# Mutating an antibody Fv against a Gimesia HEAT repeat protein

The target, a HEAT repeat protein from Gimesia: MYRSLLLLLLVLGCQSEPPVDYSTFTIDQLRTKMSDPDPGVRWKAVFETDRRDGQAVQVVEELTSLLADENVEVRRVTTQTMGTMLMDVKPPYSKEVNRAIAALRANQDSDAVVQSGIRIALGIVDSKQK

The starting Fv, numbered sequentially along each chain: VH: EVQLVQSGAEVKKPGESLKISCKGSGYDFTKYFLAWVRQMPGKGLEWMGMILPDNSFKRYSPSFQGQVTISADKSITTAYLQWSSLKASDTAMYYCARSLGRSPSVLAYWGQGTLVTVSS VL: DIVMTQTPLSSPVTLGQPASISCRSSQSLTAFGRIFGFSWLQQRPGQPPRLLIYKASERDSGVPDRFSGSGAGTDFTLKISRVEAEDVGVYYCMQGLQEPLTFGGGTKVEIK

All structures and binding outcomes here were predicted by a model, not measured in an experiment.

## Light-chain Ala31Phe

Light-chain Ala31Phe, in CDR-L1, was predicted to be severely damaging. The alanine had rested against the target's Trp43 and Glu73, whereas the mutant could not be placed on the target with confidence. A large ring may fit poorly where a methyl group sat. The starting design remained the current lead.

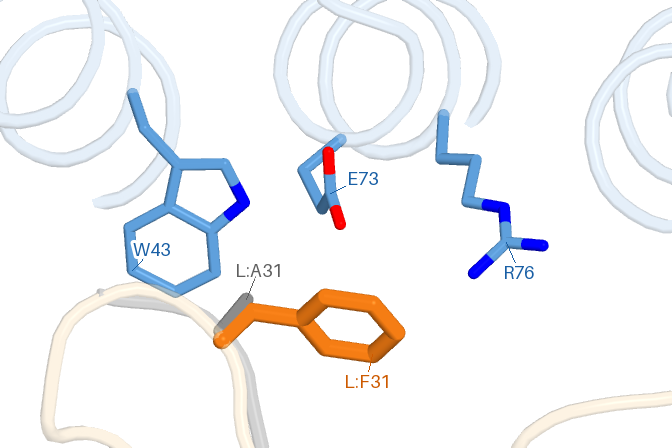
Light-chain Ala31Phe, with the old side chain in gray, the new one in orange, and target Trp43, Glu73 and Arg76 in blue. Here and below, any dashes link polar atoms that lie close in one sampled model; the text counts only contacts that most of the models share.

## Heavy-chain Phe57Asp

In CDR-H2, heavy-chain Phe57Asp was predicted to weaken binding and was dropped. The phenylalanine had covered target Ile120 and Gly123, and no reliable pose emerged for the mutant. A short, charged aspartate is probably a poor partner for this nonpolar stretch of helix.

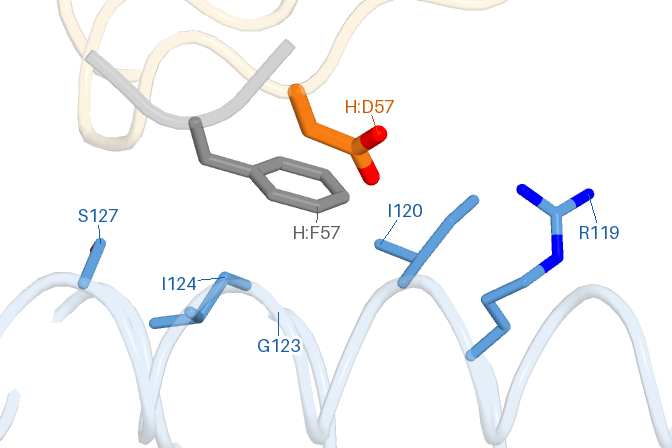
Heavy-chain Phe57Asp beside target Ile120, Gly123 and Ile124.

## Heavy-chain Ser103Arg + light-chain Thr30Gln

Together, heavy-chain Ser103Arg + light-chain Thr30Gln were predicted to be advantageous. The serine, in CDR-H3, had only grazed target Gln80. The longer, positively charged arginine formed a hydrogen bond to Gln80 and a salt bridge with target Asp50. Light-chain position 30 merely brushed target Glu73 both before and after.

The contacts pointed toward the arginine, although this mutant alone could not separate the two mutations. Both were carried into the current lead.

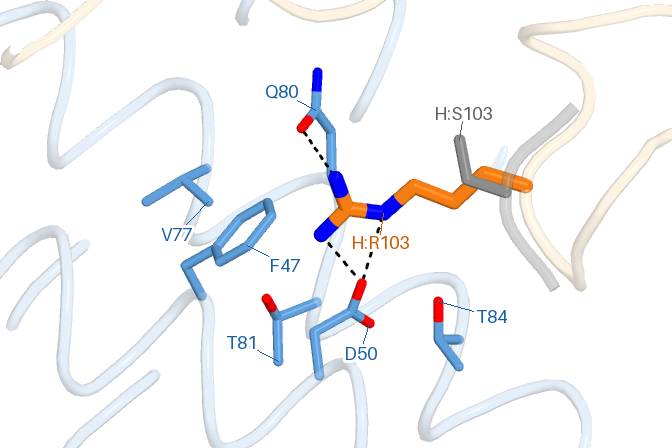
Heavy-chain Ser103Arg among target Phe47, Asp50 and Gln80.

## Light-chain Gln98Leu

Light-chain Gln98Leu, in CDR-L3, was predicted to strengthen binding. Glutamine had lain against target Val113, and leucine kept that contact while also reaching target Ala112. Both are nonpolar, so a hydrocarbon side chain probably suited them better than an amide. The mutation joined the current lead.

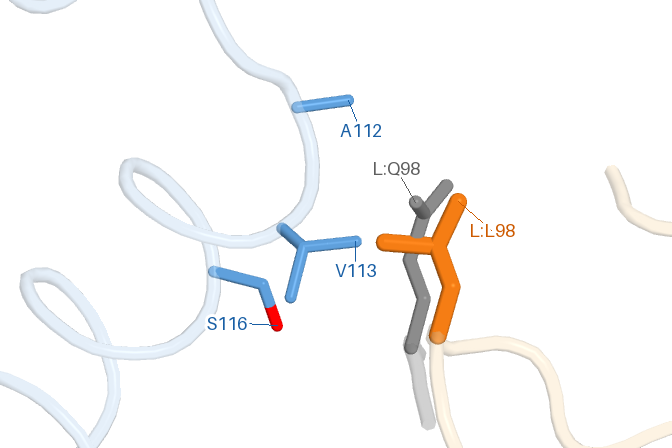
Light-chain Gln98Leu next to target Ala112, Val113 and Ser116.

## Light-chain Ala31His

Binding was predicted to weaken with light-chain Ala31His, so it was not kept. Histidine touched target Trp43 and Glu73, as alanine had, but heavy-chain Arg103 no longer lay against target Gln80. The added bulk may have nudged the antibody enough to disturb another loop.

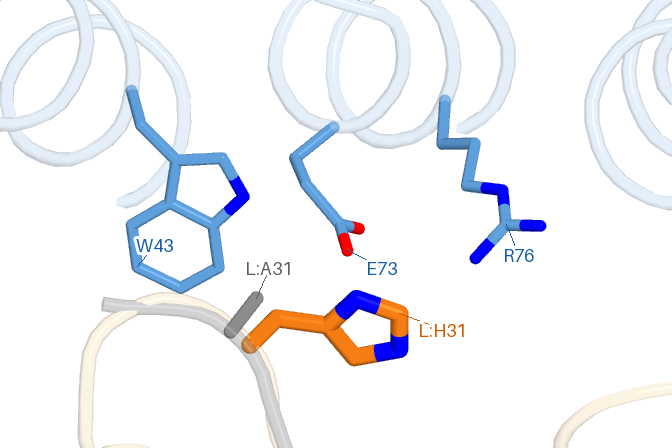
Light-chain Ala31His with target Trp43, Glu73 and Arg76.

## Light-chain Ala31Val + Leu97His

The light-chain mutant Ala31Val + Leu97His was predicted to be damaging. Valine preserved the contacts with target Trp43 and Glu73. In CDR-L3, however, histidine found no stable partner where leucine had met target Val113, and neighboring light-chain Leu98 lost target Ala112.

New contacts elsewhere, including a salt bridge from heavy-chain Arg102 to target Asp53, did not make up the difference. A polar ring at a nonpolar patch was a plausible cause, but neither mutation was tested alone. The current lead was unchanged.

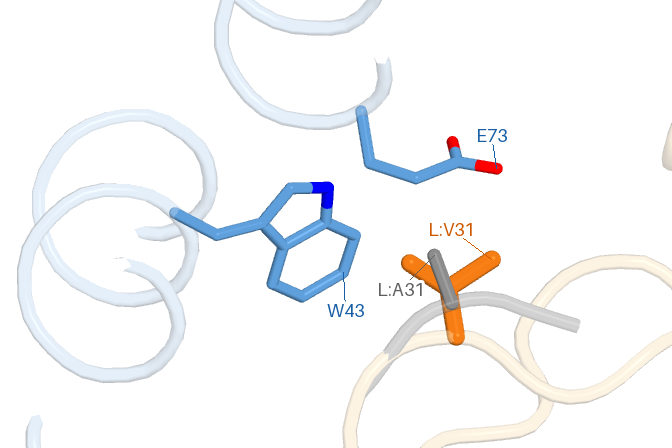
Light-chain Ala31Val beside target Trp43 and Glu73.

## Light-chain Phe32Leu

Light-chain Phe32Leu was predicted to weaken binding greatly and was discarded. This CDR-L1 phenylalanine had spread across target Pro39, Gly40, Trp43, Asn71 and Glu73, while leucine reached only Trp43 and Glu73. Being hydrophobic was apparently not enough, and the site seemed to favor a broad, flat ring.

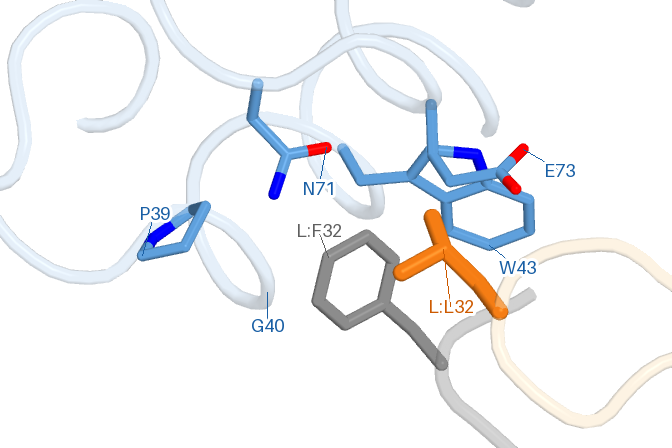
Light-chain Phe32Leu among target Pro39, Gly40, Trp43, Asn71 and Glu73.

## Heavy-chain Arg103Ser

The reversion heavy-chain Arg103Ser was predicted to be damaging. The salt bridge with target Asp50 and the hydrogen bond to target Gln80 disappeared, and serine made no lasting contact in their place. Because light-chain Gln30 was still present, this mutant isolated the arginine's contribution, which probably came from its reach and charge. The current lead kept the arginine.

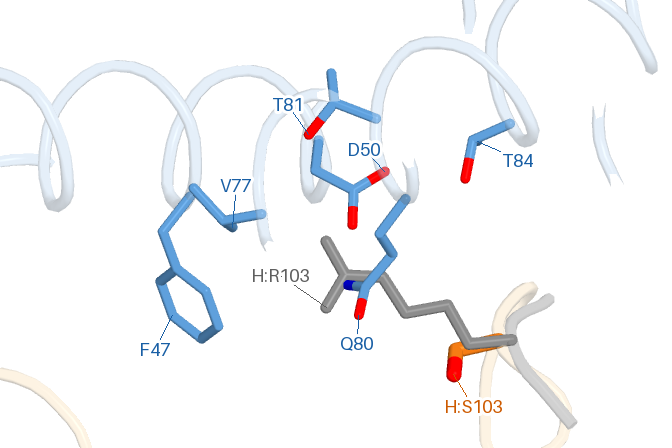
Heavy-chain Arg103Ser with target Phe47, Asp50 and Gln80.

## Light-chain Phe32Pro

With light-chain Phe32Pro, binding was predicted to weaken, and the current lead stood. Of the phenylalanine's partners, proline retained only target Glu73, and light-chain Ala31 also lost target Trp43. Some contacts appeared elsewhere, such as heavy-chain Arg103 with target Phe47.

Loss of the aromatic ring again seemed the likely cost. The contacts did not clearly explain why proline did less harm than leucine.

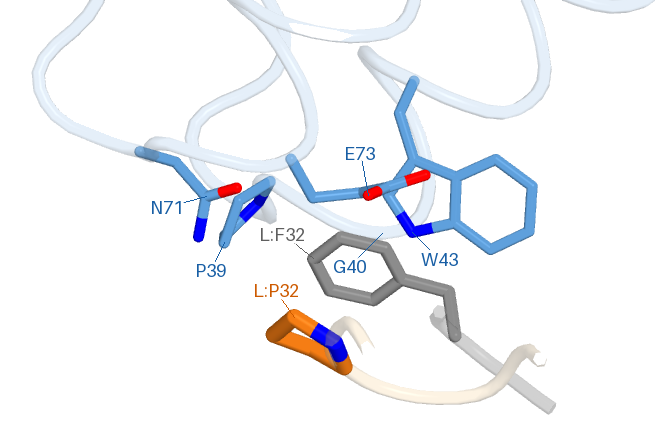
Light-chain Phe32Pro among target Pro39, Gly40, Trp43, Asn71 and Glu73.

## Heavy-chain Phe33Trp

Heavy-chain Phe33Trp, in CDR-H1, was predicted to be advantageous and became part of the current lead. Phenylalanine had leaned on target Met87, whereas tryptophan met target Ile120 instead. Heavy-chain Asn55 gained a hydrogen bond to target Ser127, and heavy-chain Arg102 lost contact with Met87.

The larger ring may have seated the heavy chain better along the target helix bearing Ile120 and Ser127. With contacts both gained and lost, that explanation remained tentative.

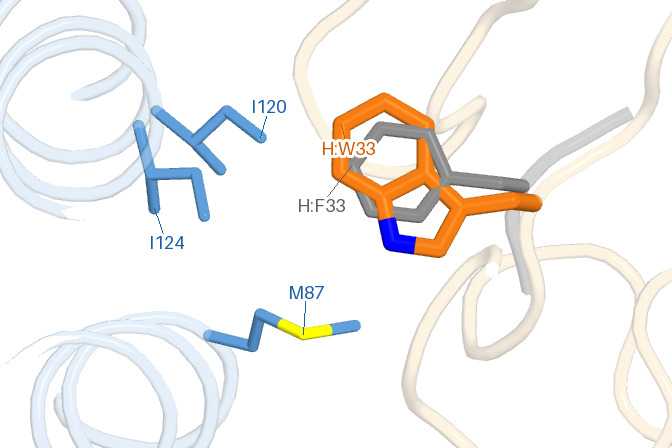
Heavy-chain Phe33Trp near target Met87, Ile120 and Ile124.

## Light-chain Ala31Phe + Phe32Leu

Combining light-chain Ala31Phe + Phe32Leu was predicted to weaken binding. Position 31 left target Trp43 and Glu73 for Arg76, Val77 and Gln80. The leucine gained target Val77 and a backbone hydrogen bond to Glu73, but gave up Pro39, Gly40 and Asn71.

Light-chain Arg34 and Phe36 also came away from target Trp43. The loop appeared to have settled into a different, less favorable position, and neither mutation was kept.

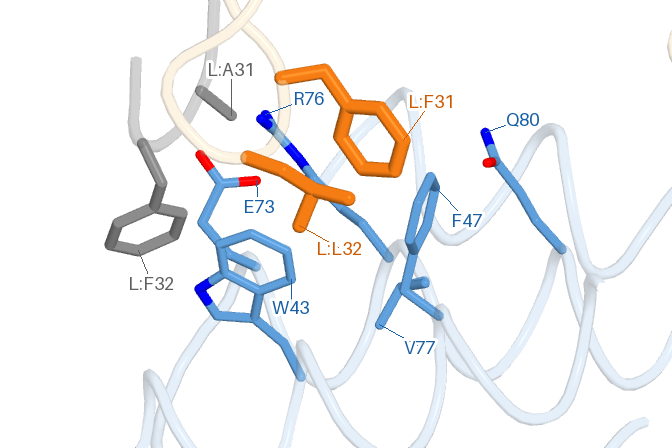
Light-chain Ala31Phe + Phe32Leu, with the old binder laid onto the new pose, near target Trp43, Glu73, Arg76, Val77 and Gln80.

## Light-chain Phe32Leu with heavy-chain Trp33 in place

Tried alone on the updated current lead, light-chain Phe32Leu was predicted to be severely damaging. Once more the side chain held on to target Trp43 and Glu73 but lost Pro39, Gly40 and Asn71. A new contact between light-chain Phe36 and target Phe47 did not rescue the mutant, so phenylalanine stayed at position 32.

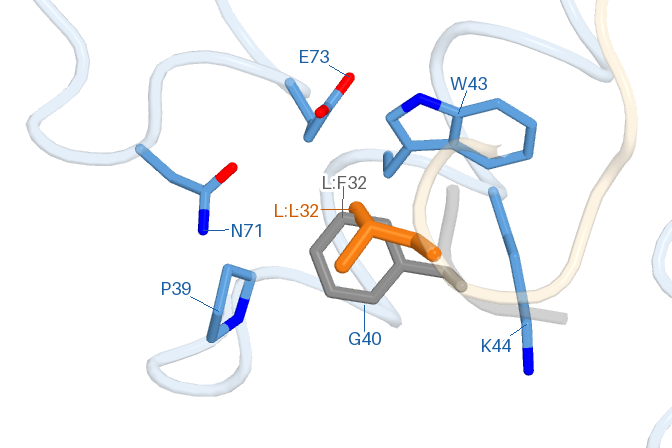
Light-chain Phe32Leu with target Pro39, Gly40, Trp43, Lys44, Asn71 and Glu73.

## Heavy-chain Asn55Val + Arg103Ser

Heavy-chain Asn55Val + Arg103Ser was predicted to be tolerated, with binding about unchanged. In CDR-H2, valine gave up asparagine's hydrogen bond to target Ser127 but lay against both Ser127 and Lys128. Serine again lost the links to target Asp50 and Gln80, while heavy-chain Arg102 regained target Met87.

Since Arg103Ser alone had been unfavorable, the valine may have offset it. However, Asn55Val was never tested alone, and heavy-chain Trp33 had arrived in the meantime. The current lead was retained.

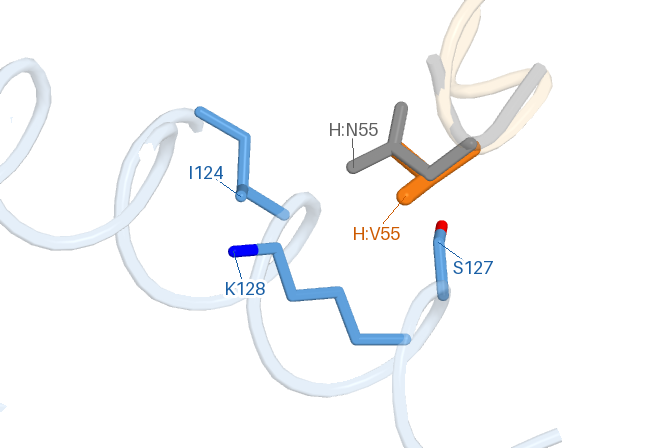
Heavy-chain Asn55Val beside target Ile124, Ser127 and Lys128.

## Light-chain Ala31Phe on the current lead

In this later background, light-chain Ala31Phe was predicted to weaken binding and was not adopted. The ring kept alanine's contacts with target Trp43 and Glu73 and added Arg76, but heavy-chain Arg103 lost its hydrogen bond to target Gln80. As with histidine, extra bulk here seemed to come at the expense of CDR-H3.

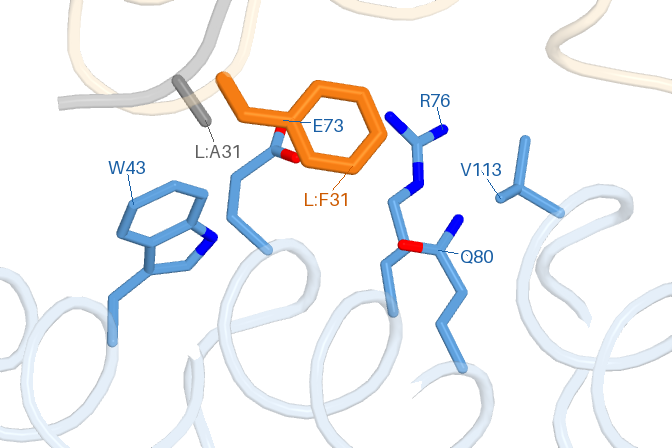
Light-chain Ala31Phe among target Trp43, Glu73, Arg76 and Gln80.

## The final design

The best design carried heavy-chain Phe33Trp + Ser103Arg and light-chain Thr30Gln + Gln98Leu. Together they were predicted to strengthen binding greatly over the start, and the interface was modelled with confidence.

Its sequence: VH: EVQLVQSGAEVKKPGESLKISCKGSGYDFTKYWLAWVRQMPGKGLEWMGMILPDNSFKRYSPSFQGQVTISADKSITTAYLQWSSLKASDTAMYYCARSLGRRPSVLAYWGQGTLVTVSS VL: DIVMTQTPLSSPVTLGQPASISCRSSQSLQAFGRIFGFSWLQQRPGQPPRLLIYKASERDSGVPDRFSGSGAGTDFTLKISRVEAEDVGVYYCMQGLLEPLTFGGGTKVEIK

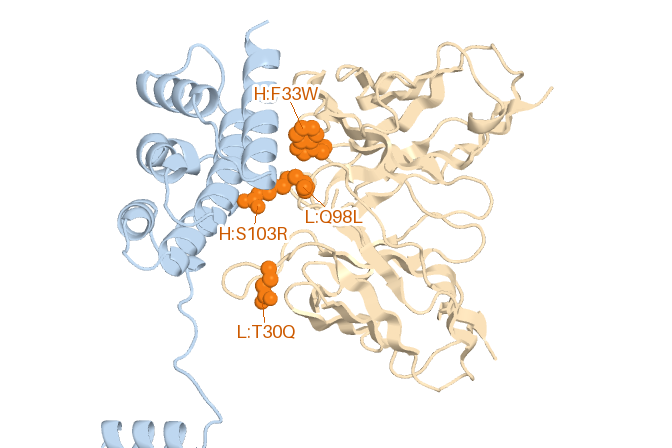
The whole final complex, with the target in pale blue, the binder in pale orange, and side chains that differ from the start as orange spheres.

## What this target wants from a binder

Around target Trp43, the predictions favored phenylalanine at light-chain position 32 beside a small alanine at 31, supported by light-chain Arg34 and Phe36. At target Ala112 and Val113, they favored nonpolar side chains, supplied by light-chain Leu97 and Leu98.

Against the target helix bearing Ile120, the preference was for aromatic rings: heavy-chain Trp33 and Phe57. The acidic sites were met by long, positive side chains, with heavy-chain Arg103 pairing with target Asp50 and also reaching Gln80. Heavy-chain Arg102, which was never mutated, paired with target Asp88. Light-chain Gln30 had no demonstrated benefit of its own.

The predictions argued against enlarging light-chain Ala31, replacing the ring of light-chain Phe32, or putting aspartate at heavy-chain position 57. Histidine at light-chain position 97 was also suspect, though it was seen only alongside another mutation.